A lone tyrosine sits among lysines and glutamates at a site on the target, the UPF0292 protein AF_0905 from Archaeoglobus fulgidus.

Target sequence: MEDYKPFFEAIDELKEKSENGWVVVVEGKKDVRSLRAIGVSGEIVVFTGYASTADTLKDRKVIILTDSDAKGMEIEKGLVEALKTYGKIPDVEIKRKIFSNVRKEISKVEEISAFYEKISGIEL

Starting antibody Fv: VH: EVQLVQSGAEVKKPGSSVKVSCKASGGTFSDYAISWVRQAPGQGLEWMGRIIPIFGDANYAQKFQGRVTITADESTSTAYMELSSLRSEDTAVYYCAREGYYHSSGYYFDYWGQGTLVTVSS VL: NFMLTQPHSVSESPGKTVTISCTRSSGSIADNYVKWYQQRPGSAPTTVIYEDNQRPSGVPDRFSGSIDSSSNSASLTISGLKTEDEADYYCQSYDSSTYHWVFGGGTKLTVL

Computed backbone of the complex, before any changes:
């Protein structure tokens, strides 16, 4: 059995922070649907631009959950810099934890729900 | 409406430099990357590099590394591309383009400047 | 560090269908989204397909995009050809290894 325990623990951490007022930033609507399907219940914000997204989030606790590919890392880097001007440090580690053990299978946030269902046997 | 307006055509001598401006209006300048693309007469599109204005770092195609400098001025909503050590093969139309972000789906150059012809001749 | 190869030209009659290919030289075409641009003479390019198969608002549904992993290529298909479709077409993708945008060489579409 492949050890997907770290993946599930990262998803649980994501869900817990979301329930406790952390806002999750994603790249698009398909990502929102994927996260809702696995039980992320708090506020999810779609990236609309570096300055505009950061201004919306300047008073919030933020998790950046962009795709685990070069473009997603670029958005993450830019949004981290934009939030820094407000003295905010977003959580970027949950994304690393989610993808680090499954990078061979998925790299996009929109893929998480189908993958979760596949490896857990839970129909979403 | 989003517009990208570039500076006018230029005639340059070999060995000199050119700096092309790209003024953005109708949007939030610091939300997007600005890319520079050139097209020599009768040739295809060639990506030169880009800048994300909010953090100021530019990324350059390897072919242009060392000769191109891309900058942005947030206060005027203007990006700049400077190409040095000009040669005759640098004769081209130079475009700026905004890297658009679409809800749920991705990135592409959603708005282009009108193009700036740079002619390098002796 | 990869190239995108397109045919130099294609032609077809009004009302017919044409397909323009875009073949990636190394790595998988599926690794990064493919975009397609239309450029008429004397004008800046405009986008007709993004994210492999999506159309921006205002682009007719006779433009479609697809990916074929077995041939490592993307395709732009234009059905019901109109004379106004005569233009140069470019594919584009992201090179994740260099963090650079890569354009295909371009295809001149002639509608006869």
């Amino acid at each position: 059995m492949e050890d997907y325990k770290p993946f599930f623990e990262a998803i649980d951490e994501l869900k817990e922070k979301s329930e406790n007022g952390w806002v999750v930033v994603v790249e698009g609507k398909k990502d929102v649907r994927s996260l809702r399907a696995i039980g992320v219940s708090g506020e999810i914000v779609v990236f609309t631009g570096y300055a505009s997204t950061a201004d919306t989030l300047k008073d919030r606790k933020v998790i950046i959950l962009t795709d685990s590919d070069a473009k997603g890392m670029e958005i993450e880097k830019g949004l981290v810099e934009a939030l820094k001007t407000y003295g905010k440090i977003p959580d970027v580690e949950i994304k690393r934890k989610i993808f680090s053990n499954v990078r061979k299978e998925i790299s996009k946030v929109e893929e998480i729900s189908a993958f979760y269902e596949k490896i857990s046997g839970i129909e979403l | 409406e989003v517009q990208l307006v570039q500076s006018g055509a230029e005639v340059k001598k070999p060995g000199s430099s050119v700096k092309v401006s790209c003024k953005a209006s109708g949007g939030t300048f610091s939300d997007y990357a600005i890319s520079w693309v050139r097209q020599a007469p009768g040739q295809g599109l060639e990506w030169m590099g880009r800048i994300i204005p909010i953090f100021g770092d530019a990324n350059y195609a390897q072919k242009f590394q060392g000769r191109v400098t891309i900058t942005a001025d947030e206060s005027t909503s203007t990006a700049y591309m400077e190409l040095s050590s000009l040669r005759s093969e640098d004769t081209a139309v130079y475009y700026c383009a905004r890297e658009g972000y679409y809800h749920s789906s991705g990135y592409y150059f959603d708005y282009w400047g009108q193009g700036t012809l740079v002619t390098v001749s002796s | 560090n990869f190239m995108l190869t397109q045919p130099h030209s294609v032609s077809e009659s009004p009302g017919k269908t044409v397909t323009i290919s875009c073949t990636r030289s190394s790595g998988s075409i599926a690794d990064n989204y493919v975009k397609w641009y239309q450029q008429r003479p004397g004008s800046a390019p405009t986008t007709v397909i993004y994210e492999d198969n999506q159309r921006p608002s205002g682009v007719p549904d006779r433009f479609s995009g697809s990916i074929d992993s077995s041939s490592n290529s993307a395709s732009l298909t234009i059905s019901g050809l109109k004379t106004e479709d005569e233009a140069d077409y470019y594919c584009q993708s992201y090179d994740s290894s260099t963090y650079h945008w890569v354009f295909g060489g371009g295809t001149k579409l002639t509608v006869l």

Binder residues carry H: or L: for the heavy or light chain, numbered sequentially along each, and target residues have no prefix. All structures and binding effects here are computed predictions, not experimental findings. Each variant is made from the incumbent, the best design so far.

## Variant 1

What does H:Y101W + H:S104T + H:Y107V do in CDR-H3?

Predicted binding stays equally poor, and the start remains the incumbent. Neither design has a reliable pose, so there are no contacts to compare.

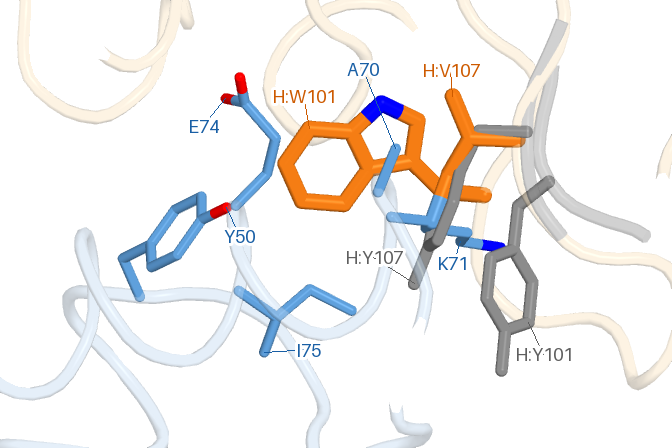
H:Y101W and H:Y107V near target Y50, K71 and I75, with the old binder overlaid on the new pose (old side chains gray, new orange, target blue). Throughout, dashed lines are the polar contacts of just the one model drawn; a bond that most other predictions lack is treated as absent in the text.

## Variant 2

How does H:G100S + H:H103R + H:S104D fare in the same loop?

Predicted affinity rises, making this the incumbent. A defined pose emerges, with H:D104 against G28 and K29, hydrogen-bonded to the K29 backbone. H:S100 and H:R103 make no lasting contact. Aspartate suits backbone NH groups and is a plausible contributor, though it is not tested alone.

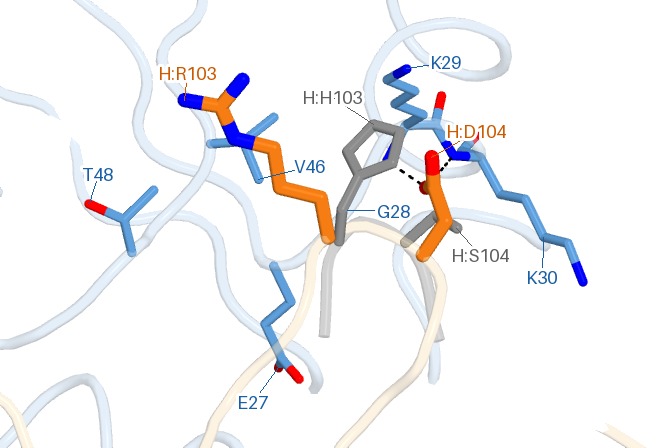
H:H103R and H:S104D near target E27, G28, K29 and K30.

## Variant 3

What follows from H:Y102V?

Computed binding goes down, and the tyrosine stays. It has no stable target contact, yet with valine the pose becomes uncertain. The ring may support the shape of CDR-H3, but the contacts offer no explanation.

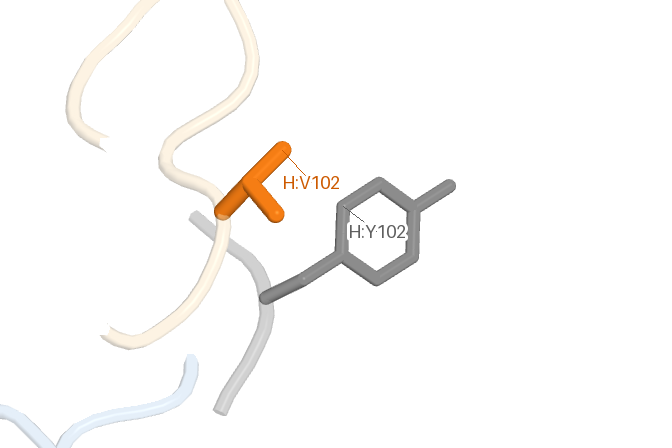
H:Y102V, with no target residue close enough to draw.

## Variant 4

Does L:D31S + L:K35Q in CDR-L1 make a difference?

Predicted affinity is about the same, so the incumbent stands. Neither original residue touches the target consistently, which may explain the tolerance, although the variant's pose is unreliable.

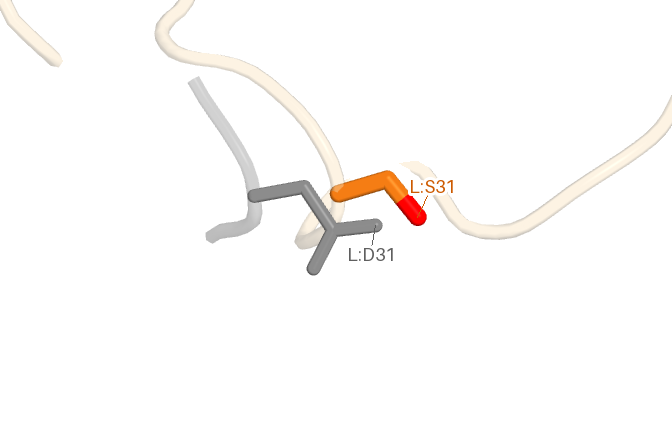
L:D31S, with no target residue within drawing range.

## Variant 5

What happens with H:F55Y + H:Y107W?

This is a far better predicted binder, and both replacements carry forward. In CDR-H2, H:Y55 keeps the phenylalanine's contacts with K77 and E81 and adds G78. In CDR-H3, H:W107 lies against F47 and Y50, whereas the tyrosine met K71 and I75.

Elsewhere, H:Y101 gains I75 and L:Y99 gains K71, while K71 loses both a salt bridge to H:E99 and a like-charge neighbour, H:R50. Broader aromatic packing may drive the gain, but neither replacement is isolated.

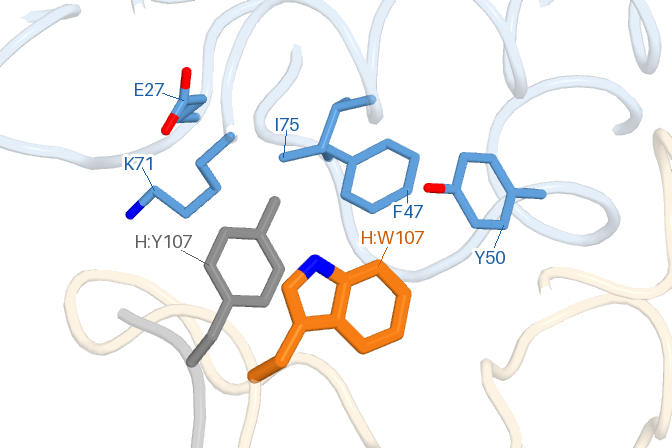
H:Y107W among target F47, Y50, K71 and I75.

## Variant 6

Where does H:S105R + L:H100G lead?

Predicted affinity falls sharply, and the pair is dropped. Unlike the serine, H:R105 reaches the target, forming salt bridges with E27, D31, D67 and E110. However, H:Y101 loses E27 and T48, H:S30 loses its backbone bond to A51, and H:R50 approaches K71 again. L:100, in CDR-L3, has no steady contact either way. New salt bridges need not improve an interface overall.

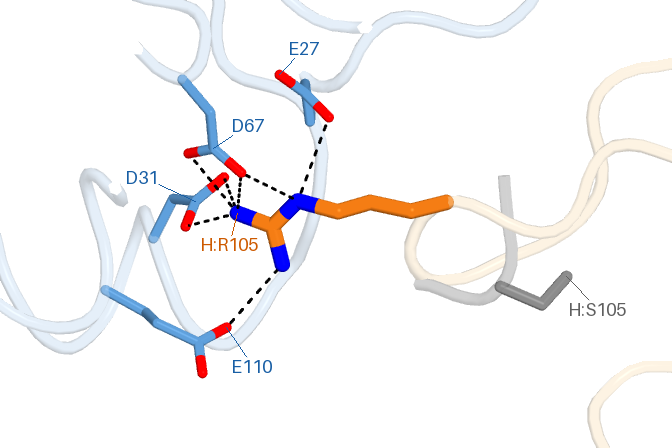
H:S105R with target E27, D31, D67 and E110.

## Variant 7

How does H:Y55F + H:D104P + H:W107Y compare?

It is a far poorer predicted binder, with no dependable pose, and is set aside. It undoes variant 5 and puts proline, whose side chain cannot hydrogen-bond, where aspartate held the K29 backbone. Either change could contribute.

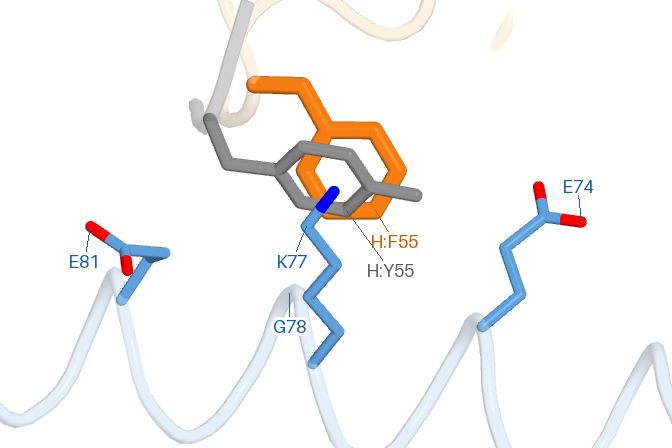
H:Y55F beside target E74, K77, G78 and E81.

## Variant 8

What does H:N59Y do in CDR-H2?

Computed binding goes down steeply, so asparagine stays. Both side chains only graze E74, but other contacts shift. H:S30, H:D31 and H:I52 lose A51, S52 and E74 respectively, while the light chain gains hydrogen bonds and brings L:K35 near the like-charged K71. In this background, the ring seems to displace the binder.

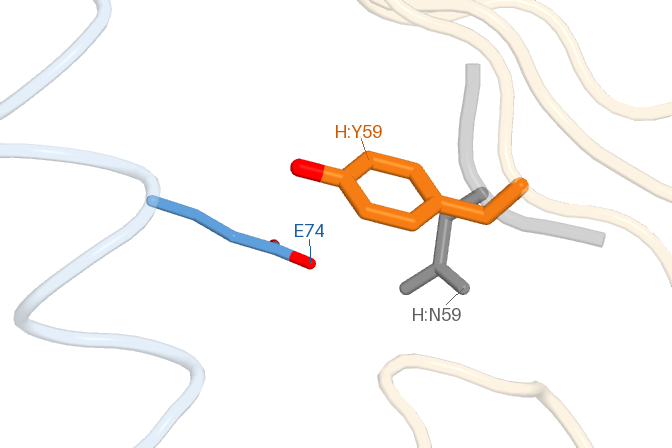
H:N59Y beside target E74.

## Variant 9

What comes of H:R103S + H:S105R + L:H100G?

Predicted affinity falls a long way, and the incumbent holds. H:R103 rests against K29, so serine might relieve charge repulsion. It does not rescue the pair from variant 6, however, and the pose is too uncertain to interpret.

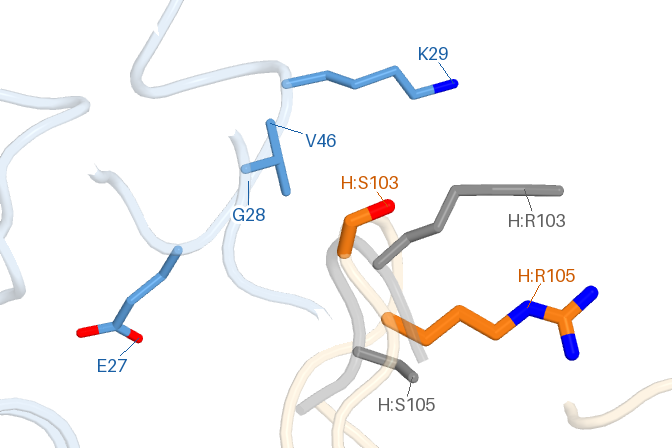
H:R103S and H:S105R near target E27, G28, K29 and V46.

## Variant 10

What is the effect of H:A33H + H:S100G?

Computed binding goes up, giving a new incumbent. In CDR-H1, where alanine made no steady contact, H:H33 both presses against Y50 and hydrogen-bonds to it, as a polar ring can. H:I54 gains E81, H:W107 gains K71 and H:N59 bonds to E74, while H:S30 releases A51. Histidine is the visible candidate, but the restored glycine could help the loop without touching the target.

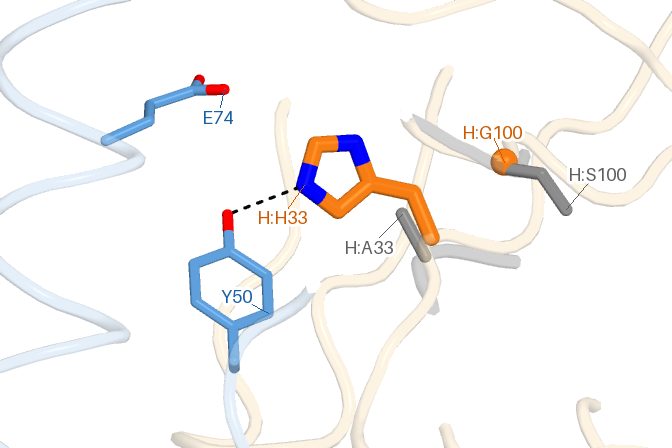
H:A33H and H:S100G with target Y50 and E74.

## Variant 11

Does H:D57E in CDR-H2 change anything?

Predicted affinity holds level, and aspartate is retained. Either acid forms a salt bridge with K77, suggesting that charge matters more than length here.

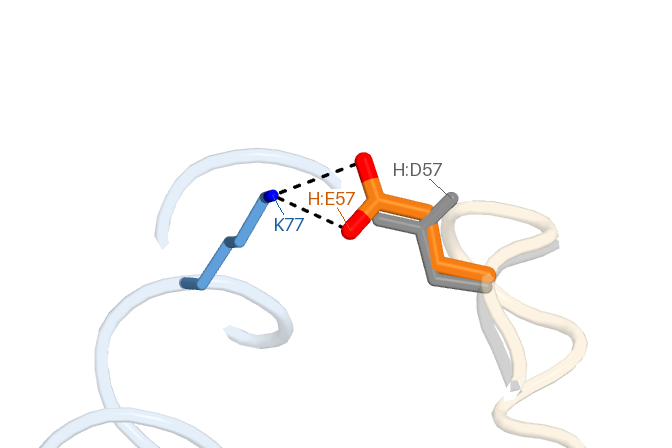
H:D57E beside target K77.

## Variant 12

What about H:D57E + H:S105R?

Computed binding is essentially unchanged, as is the incumbent. The K77 bridge persists, and H:R105, like the serine, finds no steady partner. H:D104 gains bonds to the E27 and K30 backbones, perhaps offsetting contacts lost by H:I54, H:N59 and H:Y101.

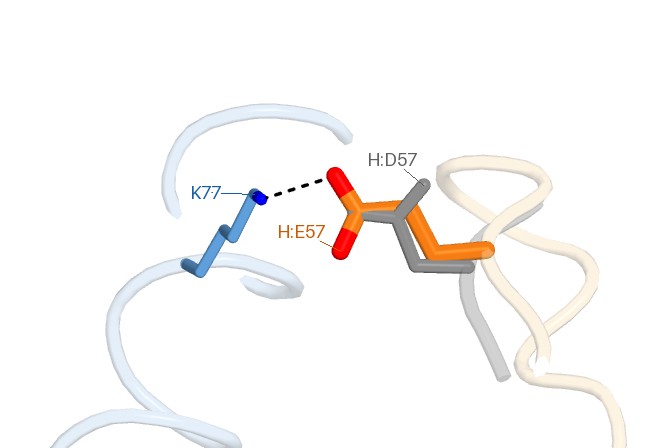
H:D57E in this variant, with target K77.

## Variant 13

What does H:S105R do alone?

Predicted affinity barely moves, and serine stays. Neither residue engages the target consistently. This casts suspicion on L:H100G in variants 6 and 9, though those come from an earlier incumbent, where arginine can sit differently.

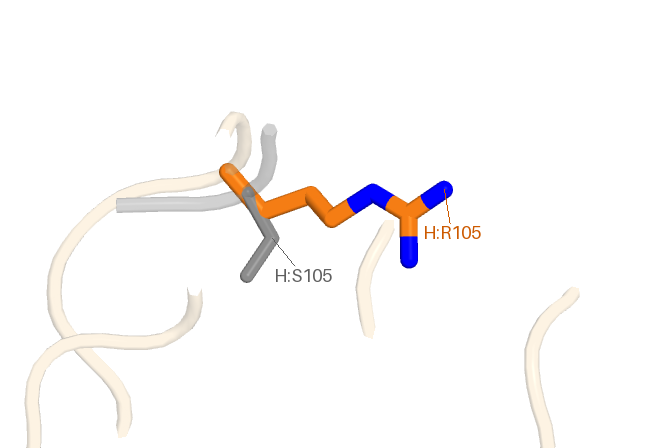
H:S105R, with no target residue near enough to show.

## Variant 14

How does H:D104W + L:S96H turn out?

It is a much poorer predicted binder, lacks a trustworthy pose and is discarded. Tryptophan removes the carboxylate that bonds to the K29 backbone, while histidine adds bulk where L:S96 in CDR-L3 brushes D69 and A70. Either could be responsible.

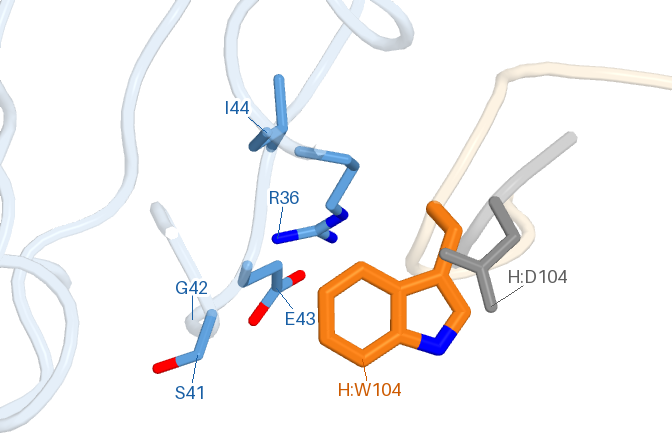
H:D104W near target R36, S41, E43 and I44, with the old binder overlaid on the new pose.

## Variant 15

What does H:N59Y do on the present incumbent?

Predicted affinity rises slightly, and the replacement is kept. Tyrosine trades a hydrogen bond to E74 for packing against it, and H:D104 adds contact with G28 and a bond to the K30 backbone. Only H:A33H + H:S100G separates this from variant 8, so that pair apparently lets the interface accommodate the ring.

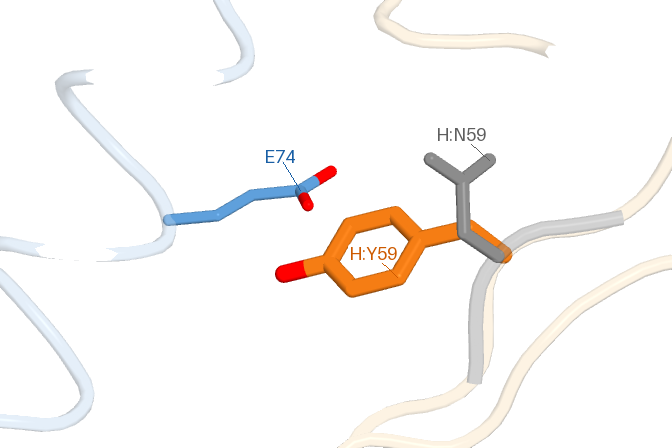
H:N59Y with target E74.

## Variant 16

What results from H:I54A + L:Y99D?

Computed binding goes down heavily, and the incumbent remains. In CDR-H2, H:I54 spans Y50, G78, E81 and A82, whereas alanine reaches only Y50. In CDR-L3, L:Y99 covers A70, K71 and E74, whereas aspartate sets a negative charge beside E74. Lost packing and repulsion probably both count, in unknown shares.

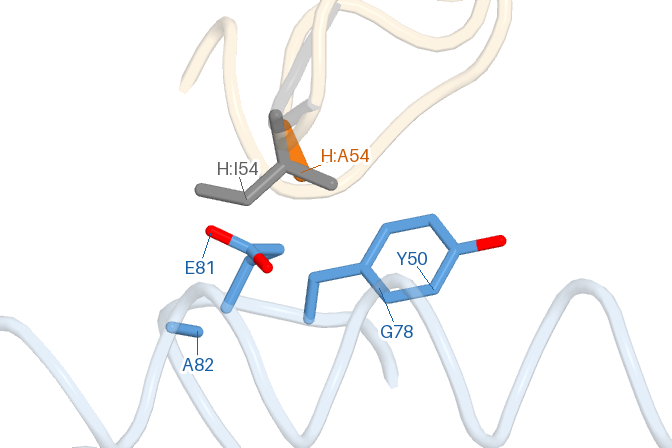
H:I54A with target Y50, G78, E81 and A82.

## What the predictions favor

The best design is variant 15, a far better predicted binder than the start, with a confidently modelled interface. It carries H:A33H + H:F55Y + H:N59Y + H:H103R + H:S104D + H:Y107W.

Final sequence: VH: EVQLVQSGAEVKKPGSSVKVSCKASGGTFSDYHISWVRQAPGQGLEWMGRIIPIYGDAYYAQKFQGRVTITADESTSTAYMELSSLRSEDTAVYYCAREGYYRDSGWYFDYWGQGTLVTVSS VL: NFMLTQPHSVSESPGKTVTISCTRSSGSIADNYVKWYQQRPGSAPTTVIYEDNQRPSGVPDRFSGSIDSSSNSASLTISGLKTEDEADYYCQSYDSSTYHWVFGGGTKLTVL

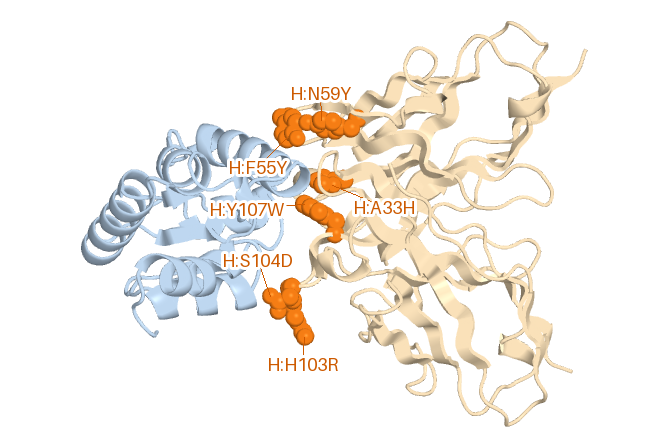
The final complex, with the target pale blue, the binder pale orange and side chains that differ from the start as orange spheres.

The predictions favor surrounding Y50 with rings and branched hydrophobic side chains: H:H33, H:W107, H:I52 and H:I54. Nearby, H:Y101 covers F47 and I75. Short acids suit the target's backbone, with H:D31 bonding along Y50 to S52 and H:D104 at K29 and K30. Along the helix from A70 to A82, the model favors tyrosines at H:55, H:59, L:94 and L:99, with H:R50 opposite E74 and either acid at H:57 opposite K77.

They argue against valine at H:102 and, on evidence from combined replacements only, against shrinking H:I54, an acid at L:99, proline or tryptophan at H:104, and glycine at L:100. Arginine at H:105 offers no predicted gain, and tyrosine at H:59 helps only with H:H33 and H:G100 in place.